Side-chain preferences of a nanobody modeled against a RimJ/RimL acetyltransferase

The target was a protein N-acetyltransferase of the RimJ/RimL family from the Telluria group. Its site comprised helices, strands and connecting loops that presented both aromatic and charged side chains. All complexes were computed, and every outcome was a prediction drawn from them rather than a measurement.

Target sequence: MNNLVANGLCIRPLVLADAGALAQAAVESLDTLGLWMPWCDERFGLAEAEQWVQVCVAELAARTAYSMGIFAEDDGAYIGSIGINHINRQHNFANLGFWVRAAWQNQGVARRAVPMMADFGLDVLGLDRIEIVIAEHNLASRRVAEAVGARFEGILAKRVALRGAPTAAAMYSLTRDSGEIITMPTSTTP

Starting nanobody sequence: QVQLVESGGALVQPGGSLRLSCAASGFTYRVSYMRWYRQAPGKEREWVAGISSASGRTSYEDSVEGRFTISRDDARNTVYLQMNSLKPEDTAVYYCTKTDFDLVSPYSDEYWGQGTQVTVSS

Computed backbone of the complex, before any changes:
Amino acid sequence: MNNLVANGLCIRPLVLADAGALAQAAVESLDTLGLWMPWCDERFGLAEAEQWVQVCVAELAARTAYSMGIFAEDDGAYIGSIGINHINRQHNFANLGFWVRAAWQNQGVARRAVPMMADFGLDVLGLDRIEIVIAEHNLASRRVAEAVGARFEGILAKRVALRGAPTAAAMYSLTRDSGEIITMPTSTTP
Amino acid sequence: QVQLVESGGALVQPGGSLRLSCAASGFTYRVSYMRWYRQAPGKEREWVAGISSASGRTSYEDSVEGRFTISRDDARNTVYLQMNSLKPEDTAVYYCTKTDFDLVSPYSDEYWGQGTQVTVSS
Repeated sequence: MNNLVANGLCIRPLVLADAGALAQAAVESLDTLGLWMPWCDERFGLAEAEQWVQVCVAELAARTAYSMGIFAEDDGAYIGSIGINHINRQHNFANLGFWVRAAWQNQGVARRAVPMMADFGLDVLGLDRIEIVIAEHNLASRRVAEAVGARFEGILAKRVALRGAPTAAAMYSLTRDSGEIITMPTSTTP
Repeated sequence: QVQLVESGGALVQPGGSLRLSCAASGFTYRVSYMRWYRQAPGKEREWVAGISSASGRTSYEDSVEGRFTISRDDARNTVYLQMNSLKPEDTAVYYCTKTDFDLVSPYSDEYWGQGTQVTVSS
């Protein structure tokens, strides 16, 4: 997979050298991400980040998942993560997930990164459908899905587990036949 | 597929001790947190303790810290909860869980055991 560079961001595969920055981002984001991401708690540190990077490298090589880092284009600072995973090859759809470290939240990073990764999934991976599944009351992430033009498909009962509690989730989707995310206003031609 | 089997629940007197075991079968290579939860009659499940498969770091709910100890035996793929100085309010069904990380989505896979009953009564 080549680097995706646009909108002041670089989305690229993680390497082991990124583990320190990933661990620091997770620790600083406990109060925001910890509400919604079961992995994000005070036990997450360098060892966990290193093992996660090794998983990402292995899954990318096997083409079973595409978990990437979001980096600032200008200085290479680690901003967060974005990925395509849970690929259903029989029905040709996958999940798109993302998070942004606390220091970079509310700066439009996810709104810029999600279309970049969605275009990769739809155009390069050839997926027919990308799903964004968000816990019902995670309003910040829901606003991102809505802002990028994902179709709201409904609230799914007990769709995700948060700390062992089955929780309702909002389902959003992106497809080429809607045209909305792929035709977002740009200066580029198709 | 990952399966979890708890054991070691029993009836004990206040002040007593028990050791719970959670044997895991089926593997992924993902980083995981192993956790104990408990559920008393008429109450919601509450987190008790956790341990990371990568670092071995542990954490505890405030009311059990200092009395309970979580540990791992990697050779046996087993997690333990040593419970000392047991109180009647520790009476509950204790569940072992395993969460395999997916850092880019809330799709972290969670596996639950069937539970083991701990009763603290004189």

Residues were numbered sequentially along each chain, without an antibody scheme. Each variant was compared with the parent sequence, meaning the best design up to that point.

Y29F + D102V + S108D was far inferior by the score. Binder Asp102, in CDR3, had hydrogen-bonded to target Asn85 and His86, whereas binder Tyr29 and Ser108 had only grazed the surface. Valine could not supply those bonds, but the variant had no reliable placement from which to assign a cause.

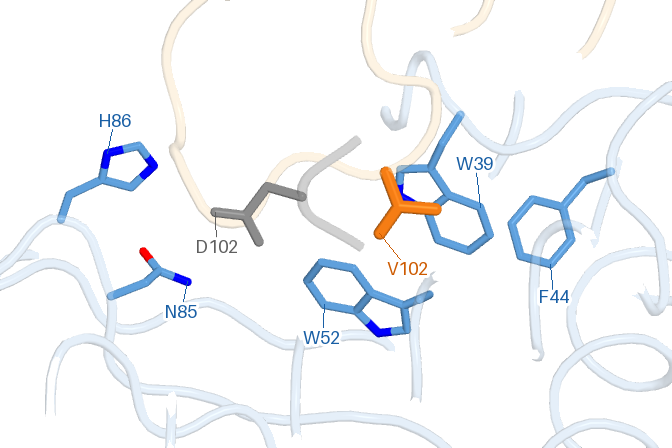
D102V, with the variant laid onto the earlier pose, showing the old side chain in gray, the new in orange and target Trp39, Trp52, Asn85 and His86 in blue. Each close-up shows one of several predicted models, with close polar atoms joined by dashes; the description keeps to bonds found in a majority of the models.

Y29F + Y107S was also much inferior and could not be positioned with confidence. Serine removed the CDR3 ring that had rested against target His86, Val133 and Arg159, a plausible cost, although the hydroxyl of binder Tyr29 was lost at the same time.

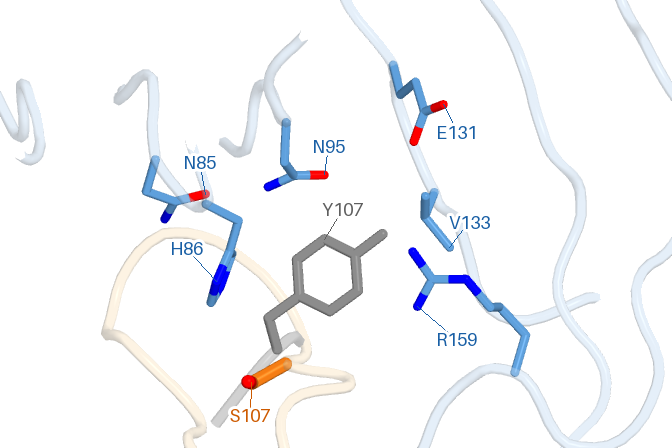
Y107S beside target His86, Val133 and Arg159.

By the score, V31Y + Y33Q + F101V was inferior. Binder Tyr33, in CDR1, had packed against target Trp39 and Arg43 and bonded to the Trp39 backbone, whereas glutamine scarcely reached Arg43. Binder Val101 largely gave up phenylalanine's contact with target Trp39, and binder Tyr31 met target Gln51 but no longer Glu48. Reduced aromatic packing around Trp39 was a likely contributor.

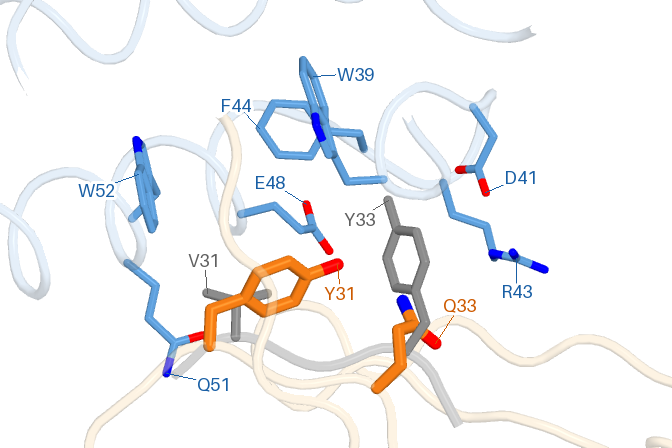
Y33Q and V31Y near target Trp39, Arg43, Glu48 and Gln51.

Y29R + S55T + Y107L proved inferior to the parent sequence. Binder Arg29 gained a salt bridge to target Glu59, and binder Leu107 retained packing with target His86 and Val133, though not Arg159. In CDR2, however, Thr55 lost serine's hydrogen bonds to target Glu48, and neighboring bonds to target Arg43 disappeared, perhaps outweighing the new charge pair.

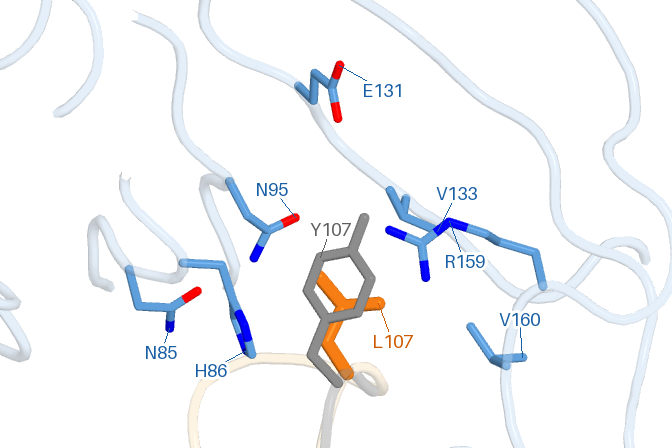
Y107L with target His86, Asn95, Val133 and Arg159.

The score rated Y29I + R57Y + D102I far inferior. These substitutions removed binder Arg57, which had bonded to the backbone of target Glu42 and Arg43, along with the polar side chains at binder positions 29 and 102. No dependable pose emerged to show which loss mattered.

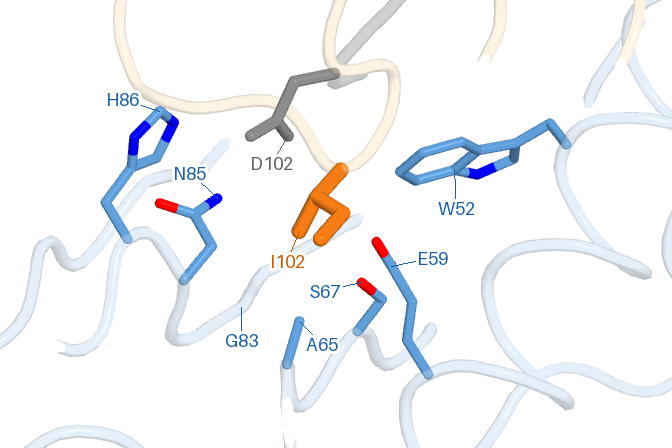
D102I near target Trp52, Asn85 and His86.

V31P + D102V + V104A + S105G was superior by the score and became the parent sequence. Binder Val102 exchanged aspartate's hydrogen bonds for packing against target Leu22, Trp39, Phe44 and Trp52, a hydrophobic cluster suited to a nonpolar side chain. Binder Pro31 lay against target Gln51, Trp52 and Val55. The smaller Ala104 stayed beside target Ser81 and Ile82, while the backbone bond to target Phe98 passed from binder position 104 to Gly105. CDR3 appeared to have settled differently, but no single substitution could be credited.

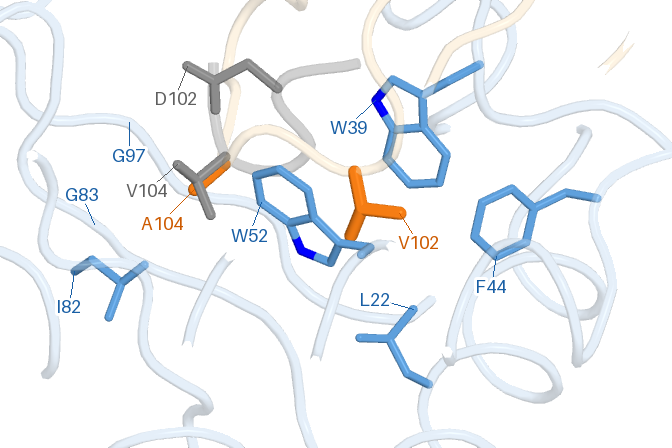
V104A and D102V among target Leu22, Trp39, Phe44, Trp52 and Ile82.

Against this parent sequence, Y29F + A54P + V102D + A104F was far inferior and yielded no trustworthy pose. Binder Tyr29 had by then acquired a hydrogen bond to target Glu59, which a phenylalanine side chain could not make. Aspartate may also have been unwelcome in the hydrophobic cluster, and a ring at binder position 104 may have crowded target Ser81 and Ile82.

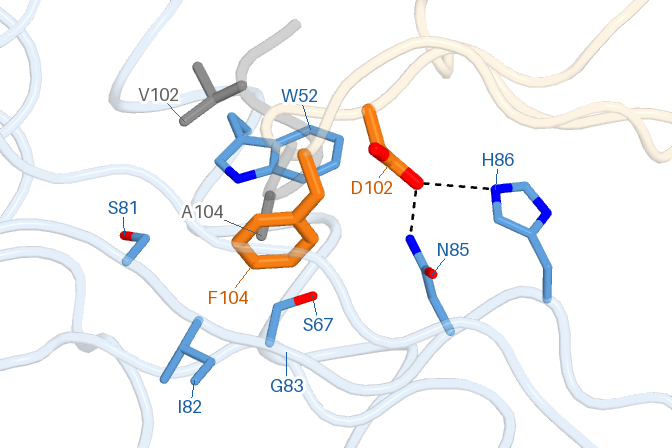
A104F and V102D with target Trp52, Ser81, Ile82 and Asn85.

D100I + V102L + G105I was inferior by a wide margin. Binder Leu102 only brushed the cluster where valine had packed, and binder Ile105 lost glycine's backbone bond to target Phe98. Position 100 made little contact in either form. The bulkier side chains probably kept CDR3 from seating closely.

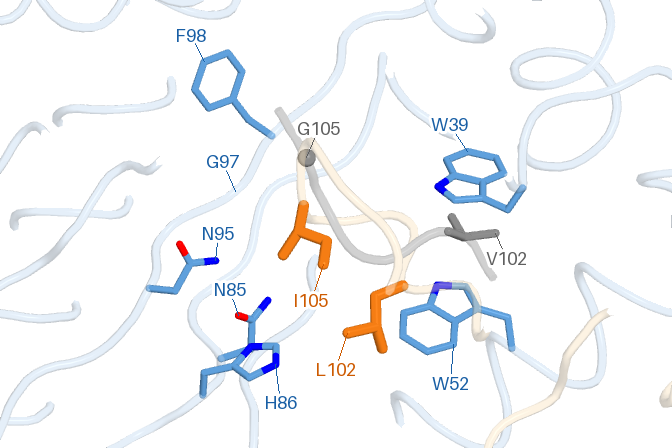
G105I and V102L near target Trp39, Trp52, Gly97 and Phe98.

A54P + V102D + G105S + P106A left the score essentially unchanged and was not retained. Of its target partners, binder position 102 kept only Trp52. Binder Ser105 lost the bond to target Phe98, Pro54 the bond to target Gln51, and Ala106 the packing around target Ile134. New CDR1 contacts may have compensated, but the tie was not well explained, and it cautioned against treating binder Val102 or Gly105 as essential.

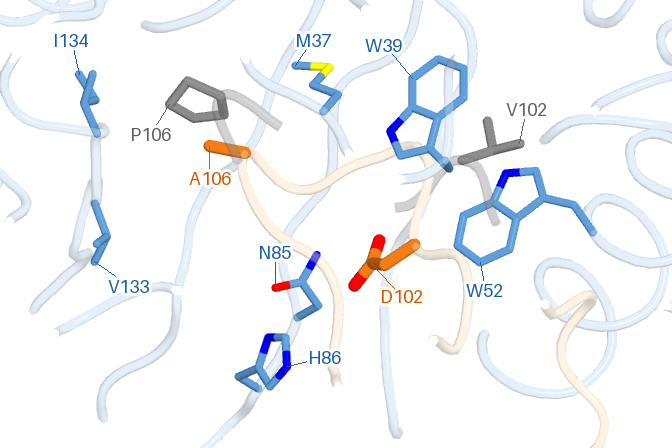
P106A and V102D beside target Met37, Trp52, Val133 and Ile134.

D100L + F101Y + A104Q + E110Y scored as inferior. Binder Gln104 added a hydrogen bond to target Ser67, but binder Tyr101 lost phenylalanine's packing with target Phe44, Glu48 and Trp52, and Leu100 found no stable partner. Binder Tyr110 surrendered glutamate's bonds to the backbone of target Leu162, Arg163 and Gly164. The losses apparently exceeded the gain.

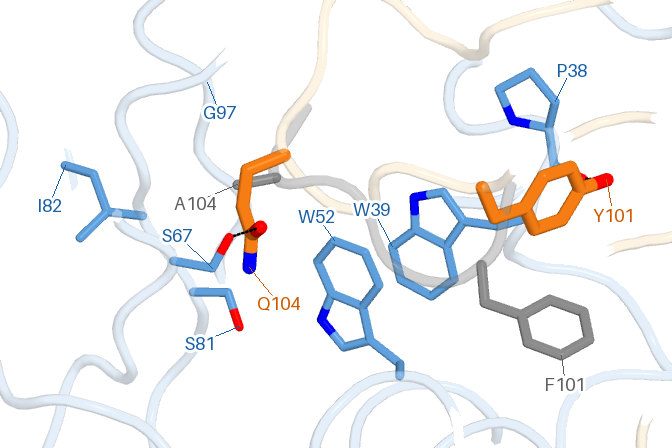
A104Q and F101Y with target Trp52, Ser67, Ser81 and Ile82.

With R35G + A54V + P106M, the design was superior by the score, and all three substitutions were carried forward. Binder Met106 lay against target Met37, Gly97 and Phe98, whereas proline had contacted target Ile132, Ile134 and Ser141; its flexible nonpolar chain may have fitted more easily. Binder Val54 preserved alanine's packing partners. Binder Gly35 gave up a salt bridge to target Asp41, while binder Tyr33 regained its bond to the target Trp39 backbone. The individual contributions remained unresolved.

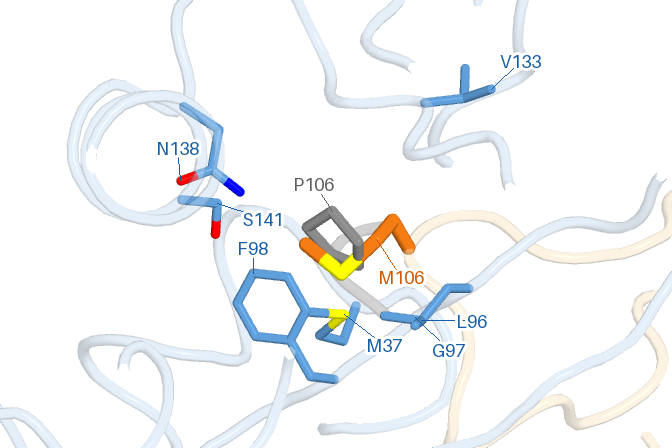
P106M alongside target Met37, Gly97 and Phe98.

I51Y + S55H + D109Q + E110W was greatly inferior, and the nanobody shifted on the target. Binder His55 lay against target Asp41 instead of bonding to Glu48, while position 51 remained marginal. Binder Gln109 lost the bond to target His86, and binder Trp110 those to the target Arg163 and Gly164 backbone. Removing several polar anchors together plausibly allowed the movement.

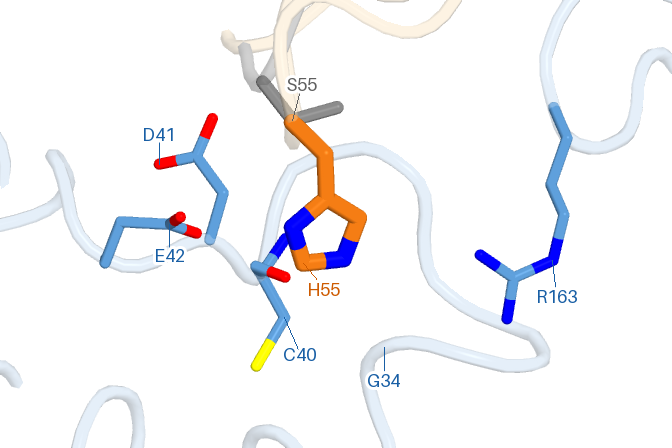
S55H, with the old binder laid onto the new pose, near target Asp41 and Glu42.

The score for T99V + F101M was about level with that of the parent sequence, which was kept. Binder Met101 reproduced phenylalanine's contacts with target Trp39, Phe44 and Glu48, suggesting that a ring was unnecessary there. Binder position 99 merely skimmed target Pro38 with either side chain.

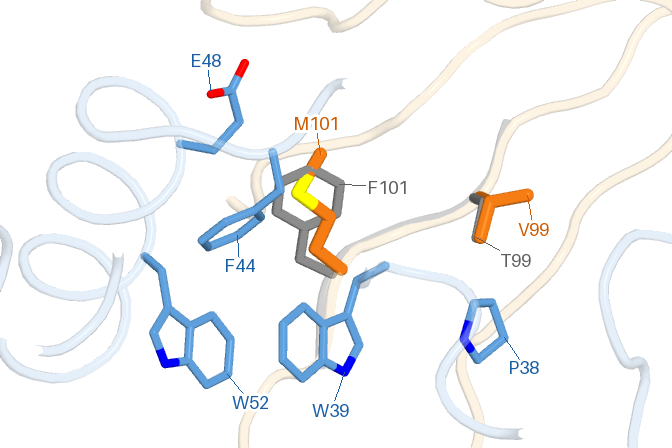
F101M and T99V beside target Pro38, Trp39, Phe44 and Glu48.

F101M + S108D was superior by the score and was adopted. Binder Ser108 had hardly reached target Pro38, whereas aspartate packed against target Trp39 and hydrogen-bonded to its backbone. Binder Met101 again contacted target Trp39 and Phe44. Because F101M had been neutral alongside T99V, the new hydrogen-bond acceptor at position 108 was the likelier source of the gain, although it was never tested alone.

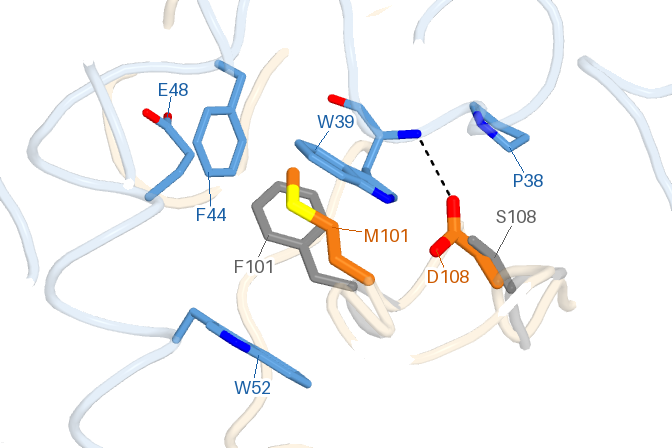
F101M and S108D with target Pro38, Trp39 and Phe44.

Y33N + I51R + M101F + L103V came out far inferior. Binder Asn33 still bonded to target Asp41, but lost tyrosine's packing with target Trp39 and its bonds to the Trp39 and Phe44 backbone. Binder Phe101 and Val103 preserved the earlier hydrophobic contacts, and Arg51 stayed peripheral, so the shortened side chain at position 33 seemed the most probable cause.

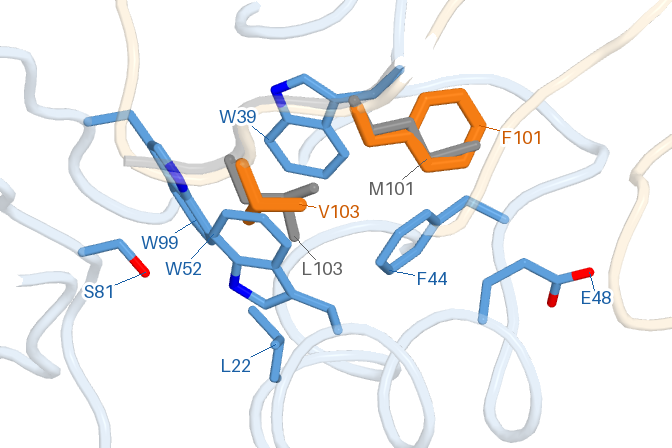
L103V and M101F among target Leu22, Trp39, Phe44, Trp52 and Trp99.

By the score, Y33D + G35R + M106E was much inferior. Binder Asp33 formed a salt bridge with target Arg43 but sat near the like-charged Asp41, and binder Arg35 did the converse. Binder Glu106 left methionine's partners for target Ile134, Ala135 and Asn138, while binder Leu103 lost contact with target Leu22, Phe44 and Trp99. Charge repulsion and looser hydrophobic packing could both have contributed.

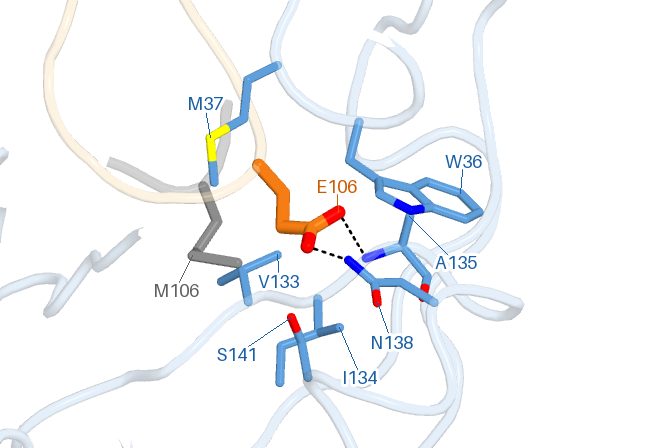
M106E near target Met37, Ile134, Ala135 and Asn138.

The best design overall therefore carried V31P + R35G + A54V + F101M + D102V + V104A + S105G + P106M + S108D. It was far superior to the starting nanobody by the score, and its interface was predicted with confidence.

Final nanobody sequence: QVQLVESGGALVQPGGSLRLSCAASGFTYRPSYMGWYRQAPGKEREWVAGISSVSGRTSYEDSVEGRFTISRDDARNTVYLQMNSLKPEDTAVYYCTKTDMVLAGMYDDEYWGQGTQVTVSS

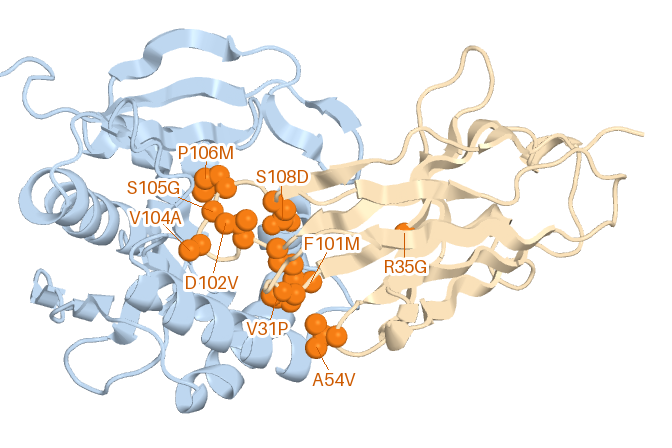
The whole final complex, with the target in pale blue, the binder in pale orange and side chains differing from the start as orange spheres.

Taken together, the predictions favored a CDR3 with nonpolar side chains at its center: methionine or phenylalanine at 101 and leucine at 103 against the target cluster around Trp39 and Phe44, and methionine at 106 beside target Met37 and Phe98. Small residues at binder positions 104 and 105 accompanied this fit. Binder Tyr33 joined packing with hydrogen bonds along the target loop from Trp39 to Phe44, binder Pro31 met target Gln51 and Trp52, and binder Tyr107 covered target His86 and Val133. Around these, the models favored short polar side chains, with binder Ser52 and Ser55 bonding to target Glu48, binder Asp108 to the target Trp39 backbone, and binder Asp109 to target His86.

The predictions disfavored variants that replaced binder Tyr29, Tyr33, Ser55, Tyr107 or Glu110, added bulk at 104 or 105, or introduced charges beside the opposed pair of target Asp41 and Arg43. Since every variant combined substitutions, each of these preferences remained an inference.